Client: Which surface of the target does this minibinder cover?

Consultant: The target is a Bet v I/Major latex protein domain-containing protein from Caryophyllales. The binder's second strand pairs with the edge of its N-terminal strand, while other side chains reach a neighbouring helix. Nothing here is measured: structures and outcomes alike come from computer predictions.

Client: Here is the target: MDHLDWVEGETKLKCDAEKFFEVWSRKSYLVSQLCPHRYPKIELHEGDWDKVGSVHTWTYVCNEVGEHSFVKIRVDEFDGENRCVNYSYEDGAVIKNHYKTLKSKIQVTPQDEGCIVKWHFDYEKMNKNAPDPNLYIDFLLGTAKDIDACLCSA

And the starting binder: EVIRVPMDIDEDNDNLVRVRSRQRAPDDPDLFIERFAQYILDPETNRPIGRNLVEVRVPVGGDEPELV

Computed backbone of the complex, before any changes:
Amino acid sequence: MDHLDWVEGETKLKCDAEKFFEVWSRKSYLVSQLCPHRYPKIELHEGDWDKVGSVHTWTYVCNEVGEHSFVKIRVDEFDGENRCVNYSYEDGAVIKNHYKTLKSKIQVTPQDEGCIVKWHFDYEKMNKNAPDPNLYIDFLLGTAKDIDACLCSA
Amino acid sequence: EVIRVPMDIDEDNDNLVRVRSRQRAPDDPDLFIERFAQYILDPETNRPIGRNLVEVRVPVGGDEPELV
Repeated sequence: MDHLDWVEGETKLKCDAEKFFEVWSRKSYLVSQLCPHRYPKIELHEGDWDKVGSVHTWTYVCNEVGEHSFVKIRVDEFDGENRCVNYSYEDGAVIKNHYKTLKSKIQVTPQDEGCIVKWHFDYEKMNKNAPDPNLYIDFLLGTAKDIDACLCSA
Repeated sequence: EVIRVPMDIDEDNDNLVRVRSRQRAPDDPDLFIERFAQYILDPETNRPIGRNLVEVRVPVGGDEPELV
């Protein structure tokens, strides 16, 4: 059994951990409302937003000229007590063309003030030319900062 | 493990990002490449600016090397 490659990234947020987790993982459609310039549309296709086995499509802006792309994800594990969700990526131009497997995990951890959000990816590239998943980490953390600013400004 | 810090990063910066990764070394299947990076997200764009990077090679399933 081969070990998967992985990358993870984290940053501090000023908002409450449970509030960020609610937006991102329990009511994910709010991400497209708060941050439409990054995620113009987020759709539920199967199940409920916060239930294992649910299927979402997240349409995102993938470059500087404003082109859209999407990922289709399934919730594999949902741990509301520890603010942790695991996803499998099942479709999207990037997934279909570049990765044999791609799985992510969000973790939101309370701090004395605010919280830390972390994304972790486990992946297997189809070939060495597949894009660096660090760019997805950067995109997600930037999205988190934009949402944090919205939540903190009331 | 040898750590190089190519630039100063304020660890208290609210926009600090920490990134870690591990991948199989492309030139040696018995080795991992582990990376640790820190950078700042630009407060206006939330894109990366400035970067420290540390990279080490470790055996698959082995003990961590300690080098100076």

Is D14P with R18L an upgrade? The binder's loop residue D14 makes a backbone hydrogen bond to target K145, and R18 pairs backbones with target E10.

Consultant: Yes, a predicted upgrade, and it becomes the baseline. Both bonds persist and L18 rests against E10, although binder T45, N46 and P48 lose contacts. Proline may steady the loop, but either swap could be responsible.

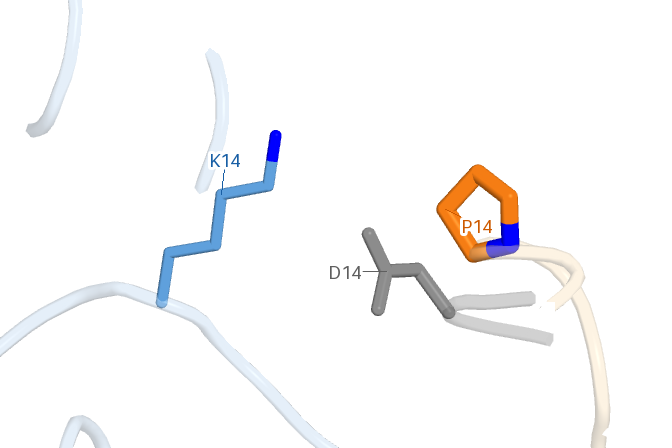
D14P near target K14, with the old side chain gray, the new orange and target residues blue. Throughout, dashed lines are the polar contacts of just the one model drawn; the text follows the consensus of the predictions, so the two can differ.

Client: Does binding survive S21L with R22I? On the pairing strand, S21 touches target V7, while R22 lies against target W6 and bonds to the L4 and W6 backbones.

Consultant: No, it is predicted to weaken sharply, with no reliable placement of the binder. Crowding at 21 or losing arginine's contacts might disrupt the pairing.

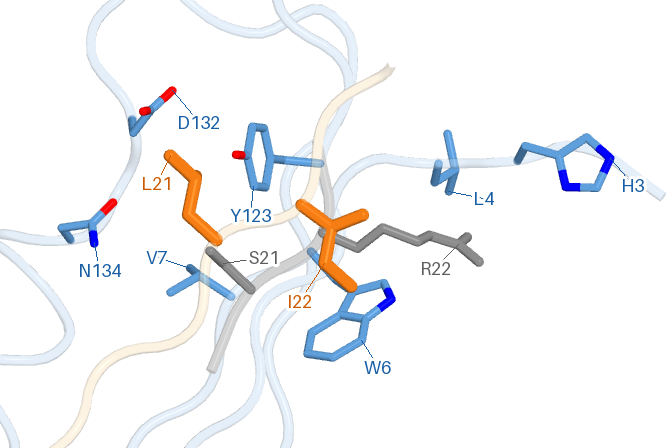
S21L and R22I laid onto the earlier pose, near target L4, W6 and V7.

Client: What do E11L and R24Y do to complex formation? Loop residue E11 has no lasting contact; R24 makes a backbone bond to target D5.

Consultant: They are predicted to favour it, and both join the baseline. Y24 keeps that bond, lies against target M1 and H3, and bonds to H3's backbone. Covering the target's N-terminus may help, though L11, still without a partner, could contribute indirectly.

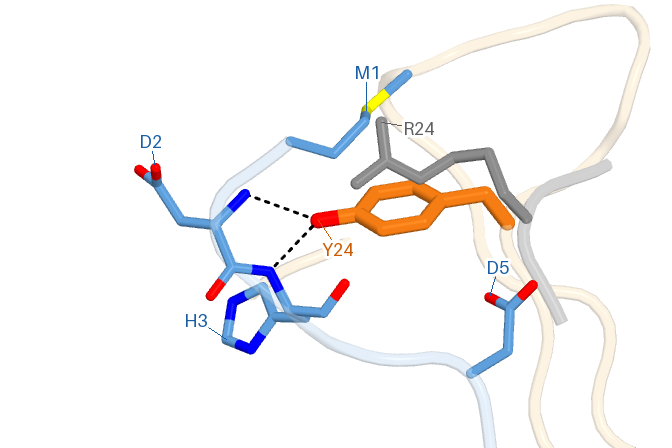
R24Y beside target M1, H3 and D5.

Client: Do P14E and L18I tighten or loosen binding? P14 bonds to target K145, and L18 leans on target E10.

Consultant: Seemingly neither, in the model, so the baseline stays. E14 gains a salt bridge to target K14, while I18 keeps only the backbone pairing. These changes may offset each other.

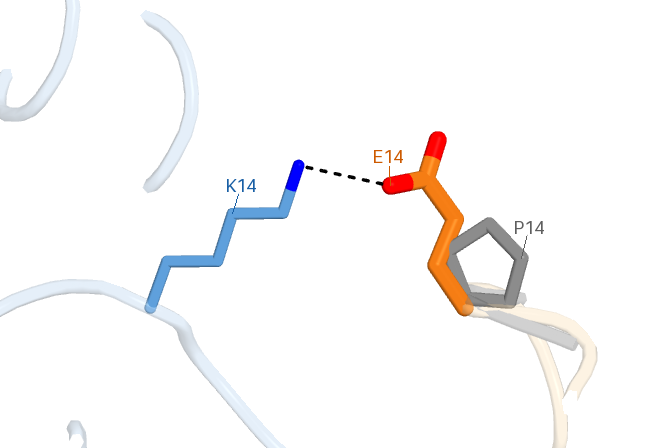
P14E beside target K14.

Client: Should V19K with Y24L keep, gain or lose binding? Strand residue V19 grazes the target's strand and helix, including V7 and I137; Y24 covers target M1 and H3.

Consultant: It is expected to lose binding. K19 reaches target N134 and I137 and forms a salt bridge with D138, but L24 gives up the ring's contacts. That loss, or the cost of partly burying lysine, may outweigh the bridge.

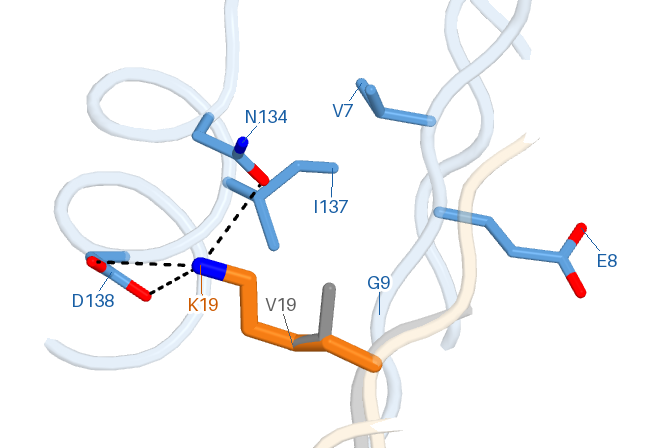
V19K among target V7, N134, I137 and D138.

Client: Do L18I and N46R make the binder less effective? L18 touches target E10, and N46, on the fourth strand, bonds to target R38 and the D138 backbone.

Consultant: No, about equally effective by prediction, and neither is kept. R46 lies along target R38, G142 and K145 and bridges to D146, perhaps just compensating for the lost asparagine bonds and leucine packing.

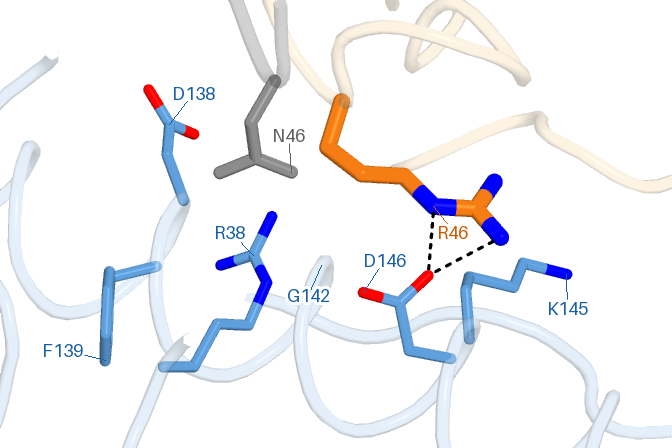
N46R among target R38, G142, K145 and D146.

Client: Is V17I with E34Y an upgrade? V17, on the pairing strand, touches target L141; E34, on the third strand, has no regular partner.

Consultant: Yes, it's a computed upgrade, and the new baseline. I17 touches target T11 as well as L141, and Y34 brushes target W6, although L18's packing fades. Isoleucine's extra carbon may fill space between strand and helix, but its effect isn't isolated.

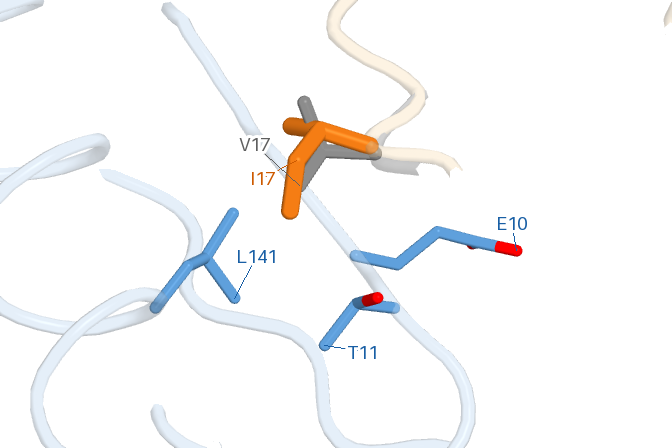
V17I near target E10, T11 and L141.

Client: Does binding survive R20K with Y24F? R20 lies against target W6 and forms a salt bridge with E8; Y24 covers target M1 and H3.

Consultant: Yes, it is predicted to stay intact, leaving the baseline unchanged. K20 reproduces arginine's contacts, and F24 retains H3 but not M1. Conserving the charge and the ring apparently suffices.

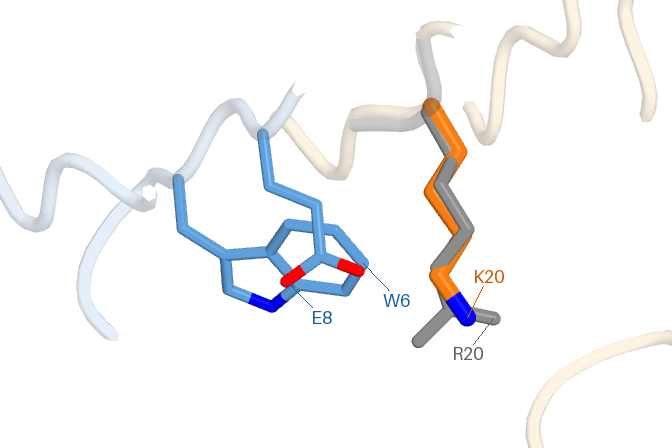
R20K beside target W6 and E8.

Client: How do L18K and R22S affect complex formation? L18 pairs with target E10, and R22 holds target L4 and W6.

Consultant: They are predicted to disfavour it. Strand pairing persists, but S22 loses the L4 bond, and the binder's Q23 loses its bonds to target Y123 and D132. Arginine may help organise this end of the interface.

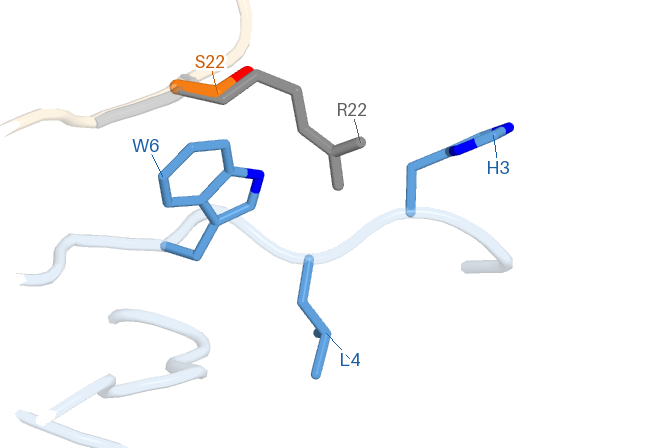
R22S near target H3, L4 and W6.

Client: Is binding tighter or looser with R20L and R22F? Both arginines touch target W6, with R20 bridging to E8 and R22 bonding to L4.

Consultant: Far looser, by the look of the prediction. No dependable pose emerges, so the new contacts are unknown. Hydrophobic side chains presumably cannot replace those polar interactions.

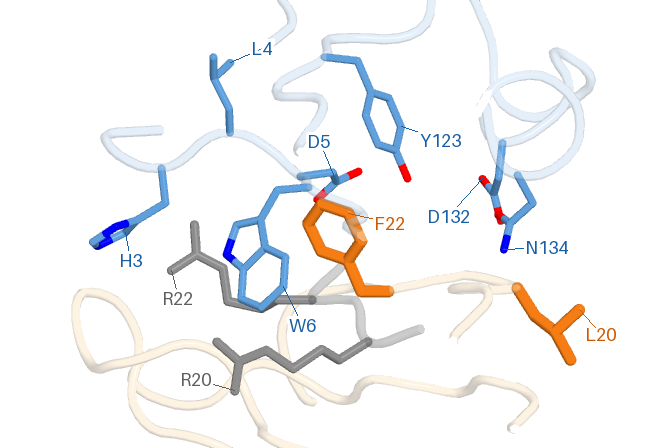
R20L and R22F laid onto the earlier pose, near target L4, D5 and W6.

Client: On the present baseline, should P14E with L18I keep, gain or lose binding? The old residues make backbone bonds to target K145 and E10.

Consultant: This time a loss is expected. E14 again bridges to target K14 and both backbone bonds remain, but binder L41 slips off target L141. The pair's effect seems to depend on its background, for reasons the contacts don't settle.

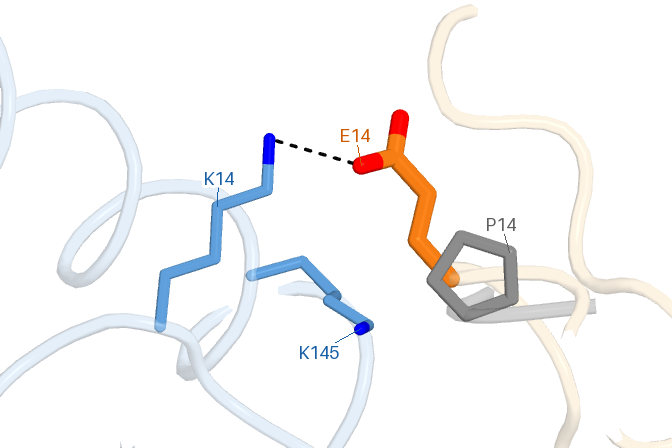
P14E near target K14 and K145.

Client: Do L41V and N46W make the binder less effective? L41, on the third strand, sits against target D138 and L141; N46 bonds to target R38 and D138.

Consultant: Yes, less effective in the model. W46 trades those bonds for packing against target L141, G142 and K145, while V41 loses steady contact, probably being too short.

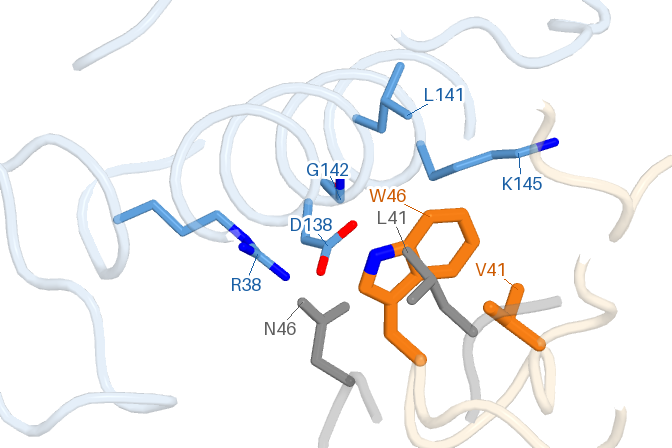
L41V and N46W near target R38, D138 and L141, with the old binder laid onto the new pose.

Client: Is L18K with L41G an upgrade? L18 pairs with target E10, and L41 meets the target's helix.

Consultant: No, it's a predicted downgrade. K18 rests against E10, but G41 offers the helix no side chain, and binder Y39 and N46 lose contacts with target D138. Leucine may support that whole patch.

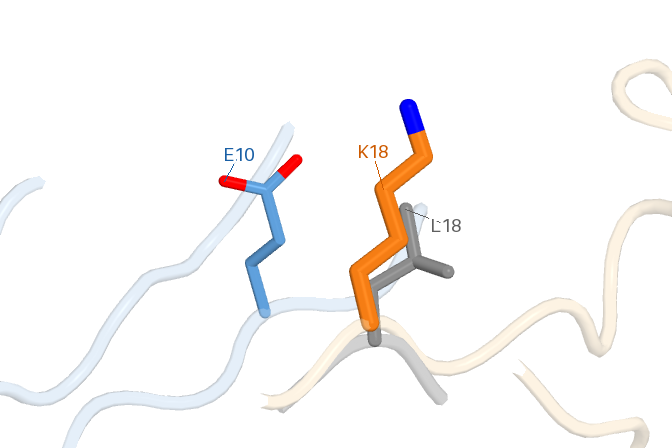
L18K beside target E10.

Client: Does binding survive L18E with R20E? L18 pairs with target E10, and R20 bridges to target E8.

Consultant: No, it is expected to weaken. The backbones still pair, but the salt bridge disappears and each new glutamate faces a target glutamate, suggesting repulsion.

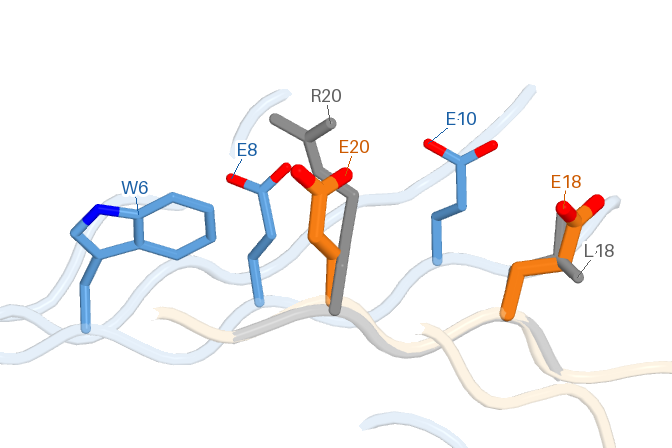
L18E and R20E near target W6, E8 and E10.

Client: What happens to complex formation with P14E and Y24R? P14 bonds to target K145, and Y24 covers target M1 and H3.

Consultant: It is predicted to be about unaffected, so the baseline stands. E14 bridges to target K14, while the ring's packing and binder Q23's hydrogen bonds vanish. The bridge may compensate, or the ring may matter less than its contacts suggest.

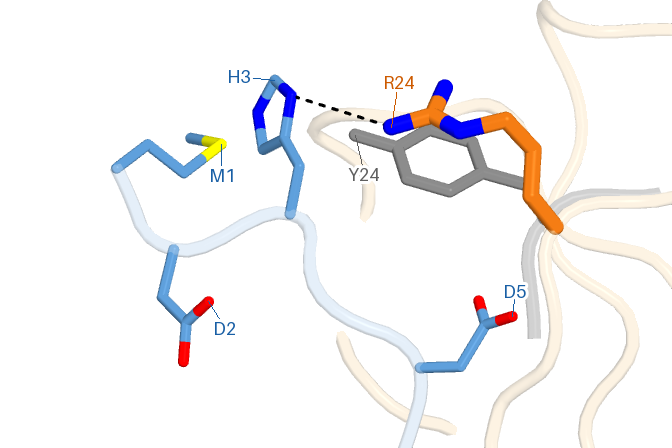
Y24R beside target M1, H3 and D5.

Client: Do R22W and Q23H tighten or loosen binding? R22 holds target L4 and W6; Q23 touches target D5 and bonds to Y123 and D132.

Consultant: They loosen it greatly, as modelled. This mutant still touches W6 and D5, but the bonds to L4, Y123 and D132 are gone. The rings probably cannot reproduce that bonding geometry.

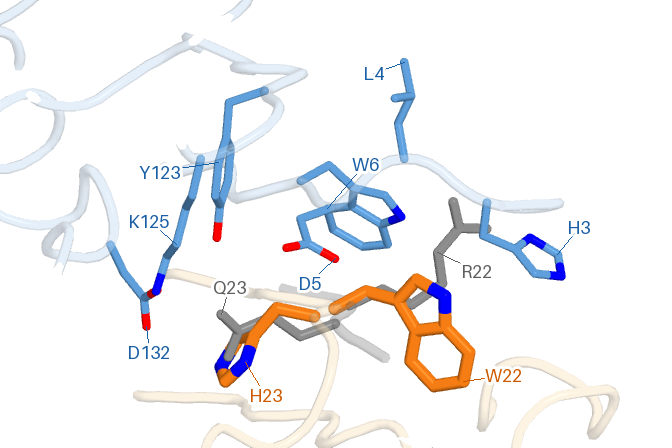
R22W and Q23H among target L4, W6, Y123 and D132.

Client: Should R22I with Y39R keep, gain or lose binding? R22 grips target L4 and W6, and Y39, on the third strand, touches and bonds to target D138.

Consultant: A large loss is expected, with no trustworthy pose to inspect. Losing R22 is a plausible cause, though Y39R may share the blame.

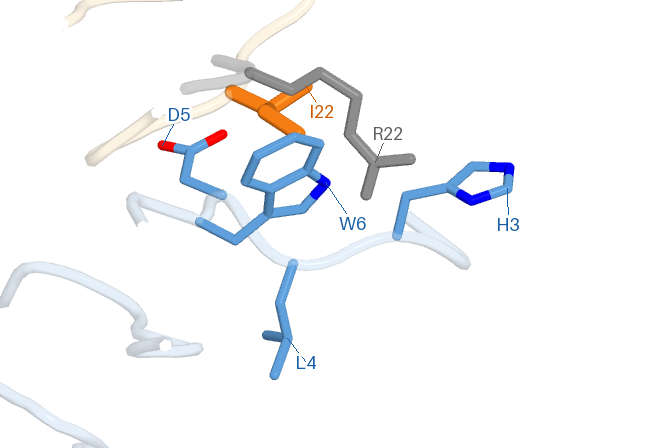
R22I laid onto the earlier pose, near target L4, D5 and W6.

Client: Which mutant comes out best overall?

Consultant: The one carrying E11L, D14P, V17I, R18L, R24Y and E34Y. Its interface is confidently modelled and ranks far above the start's.

Its sequence is: EVIRVPMDIDLDNPNLILVRSRQYAPDDPDLFIYRFAQYILDPETNRPIGRNLVEVRVPVGGDEPELV

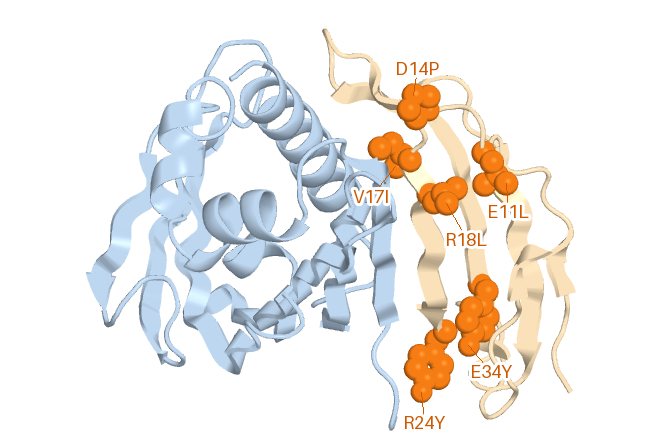
The whole final complex, target pale blue and binder pale orange, with side chains that differ from the start as orange spheres.

Client: So what does this target want from a binder?

Consultant: The predictions favour a strand paired with target W6, E8 and E10, carrying arginine at 22 and glutamine at 23 for hydrogen bonding. Every mutant replacing R22 fares worse, though each includes another swap. Binder position 20 suits arginine or lysine, opposite target E8.

Toward the helix, they favour the binder's hydrophobic I17 and L41, with Y39 and N46 supplying hydrogen bonds, although arginine is tolerated at 46. P14, L18 and a ring at 24 belong to favourable pairs but look more negotiable. They argue against acids at 18 and 20 together, shrinking 41, and trading the pairing strand's polar contacts for hydrophobic bulk.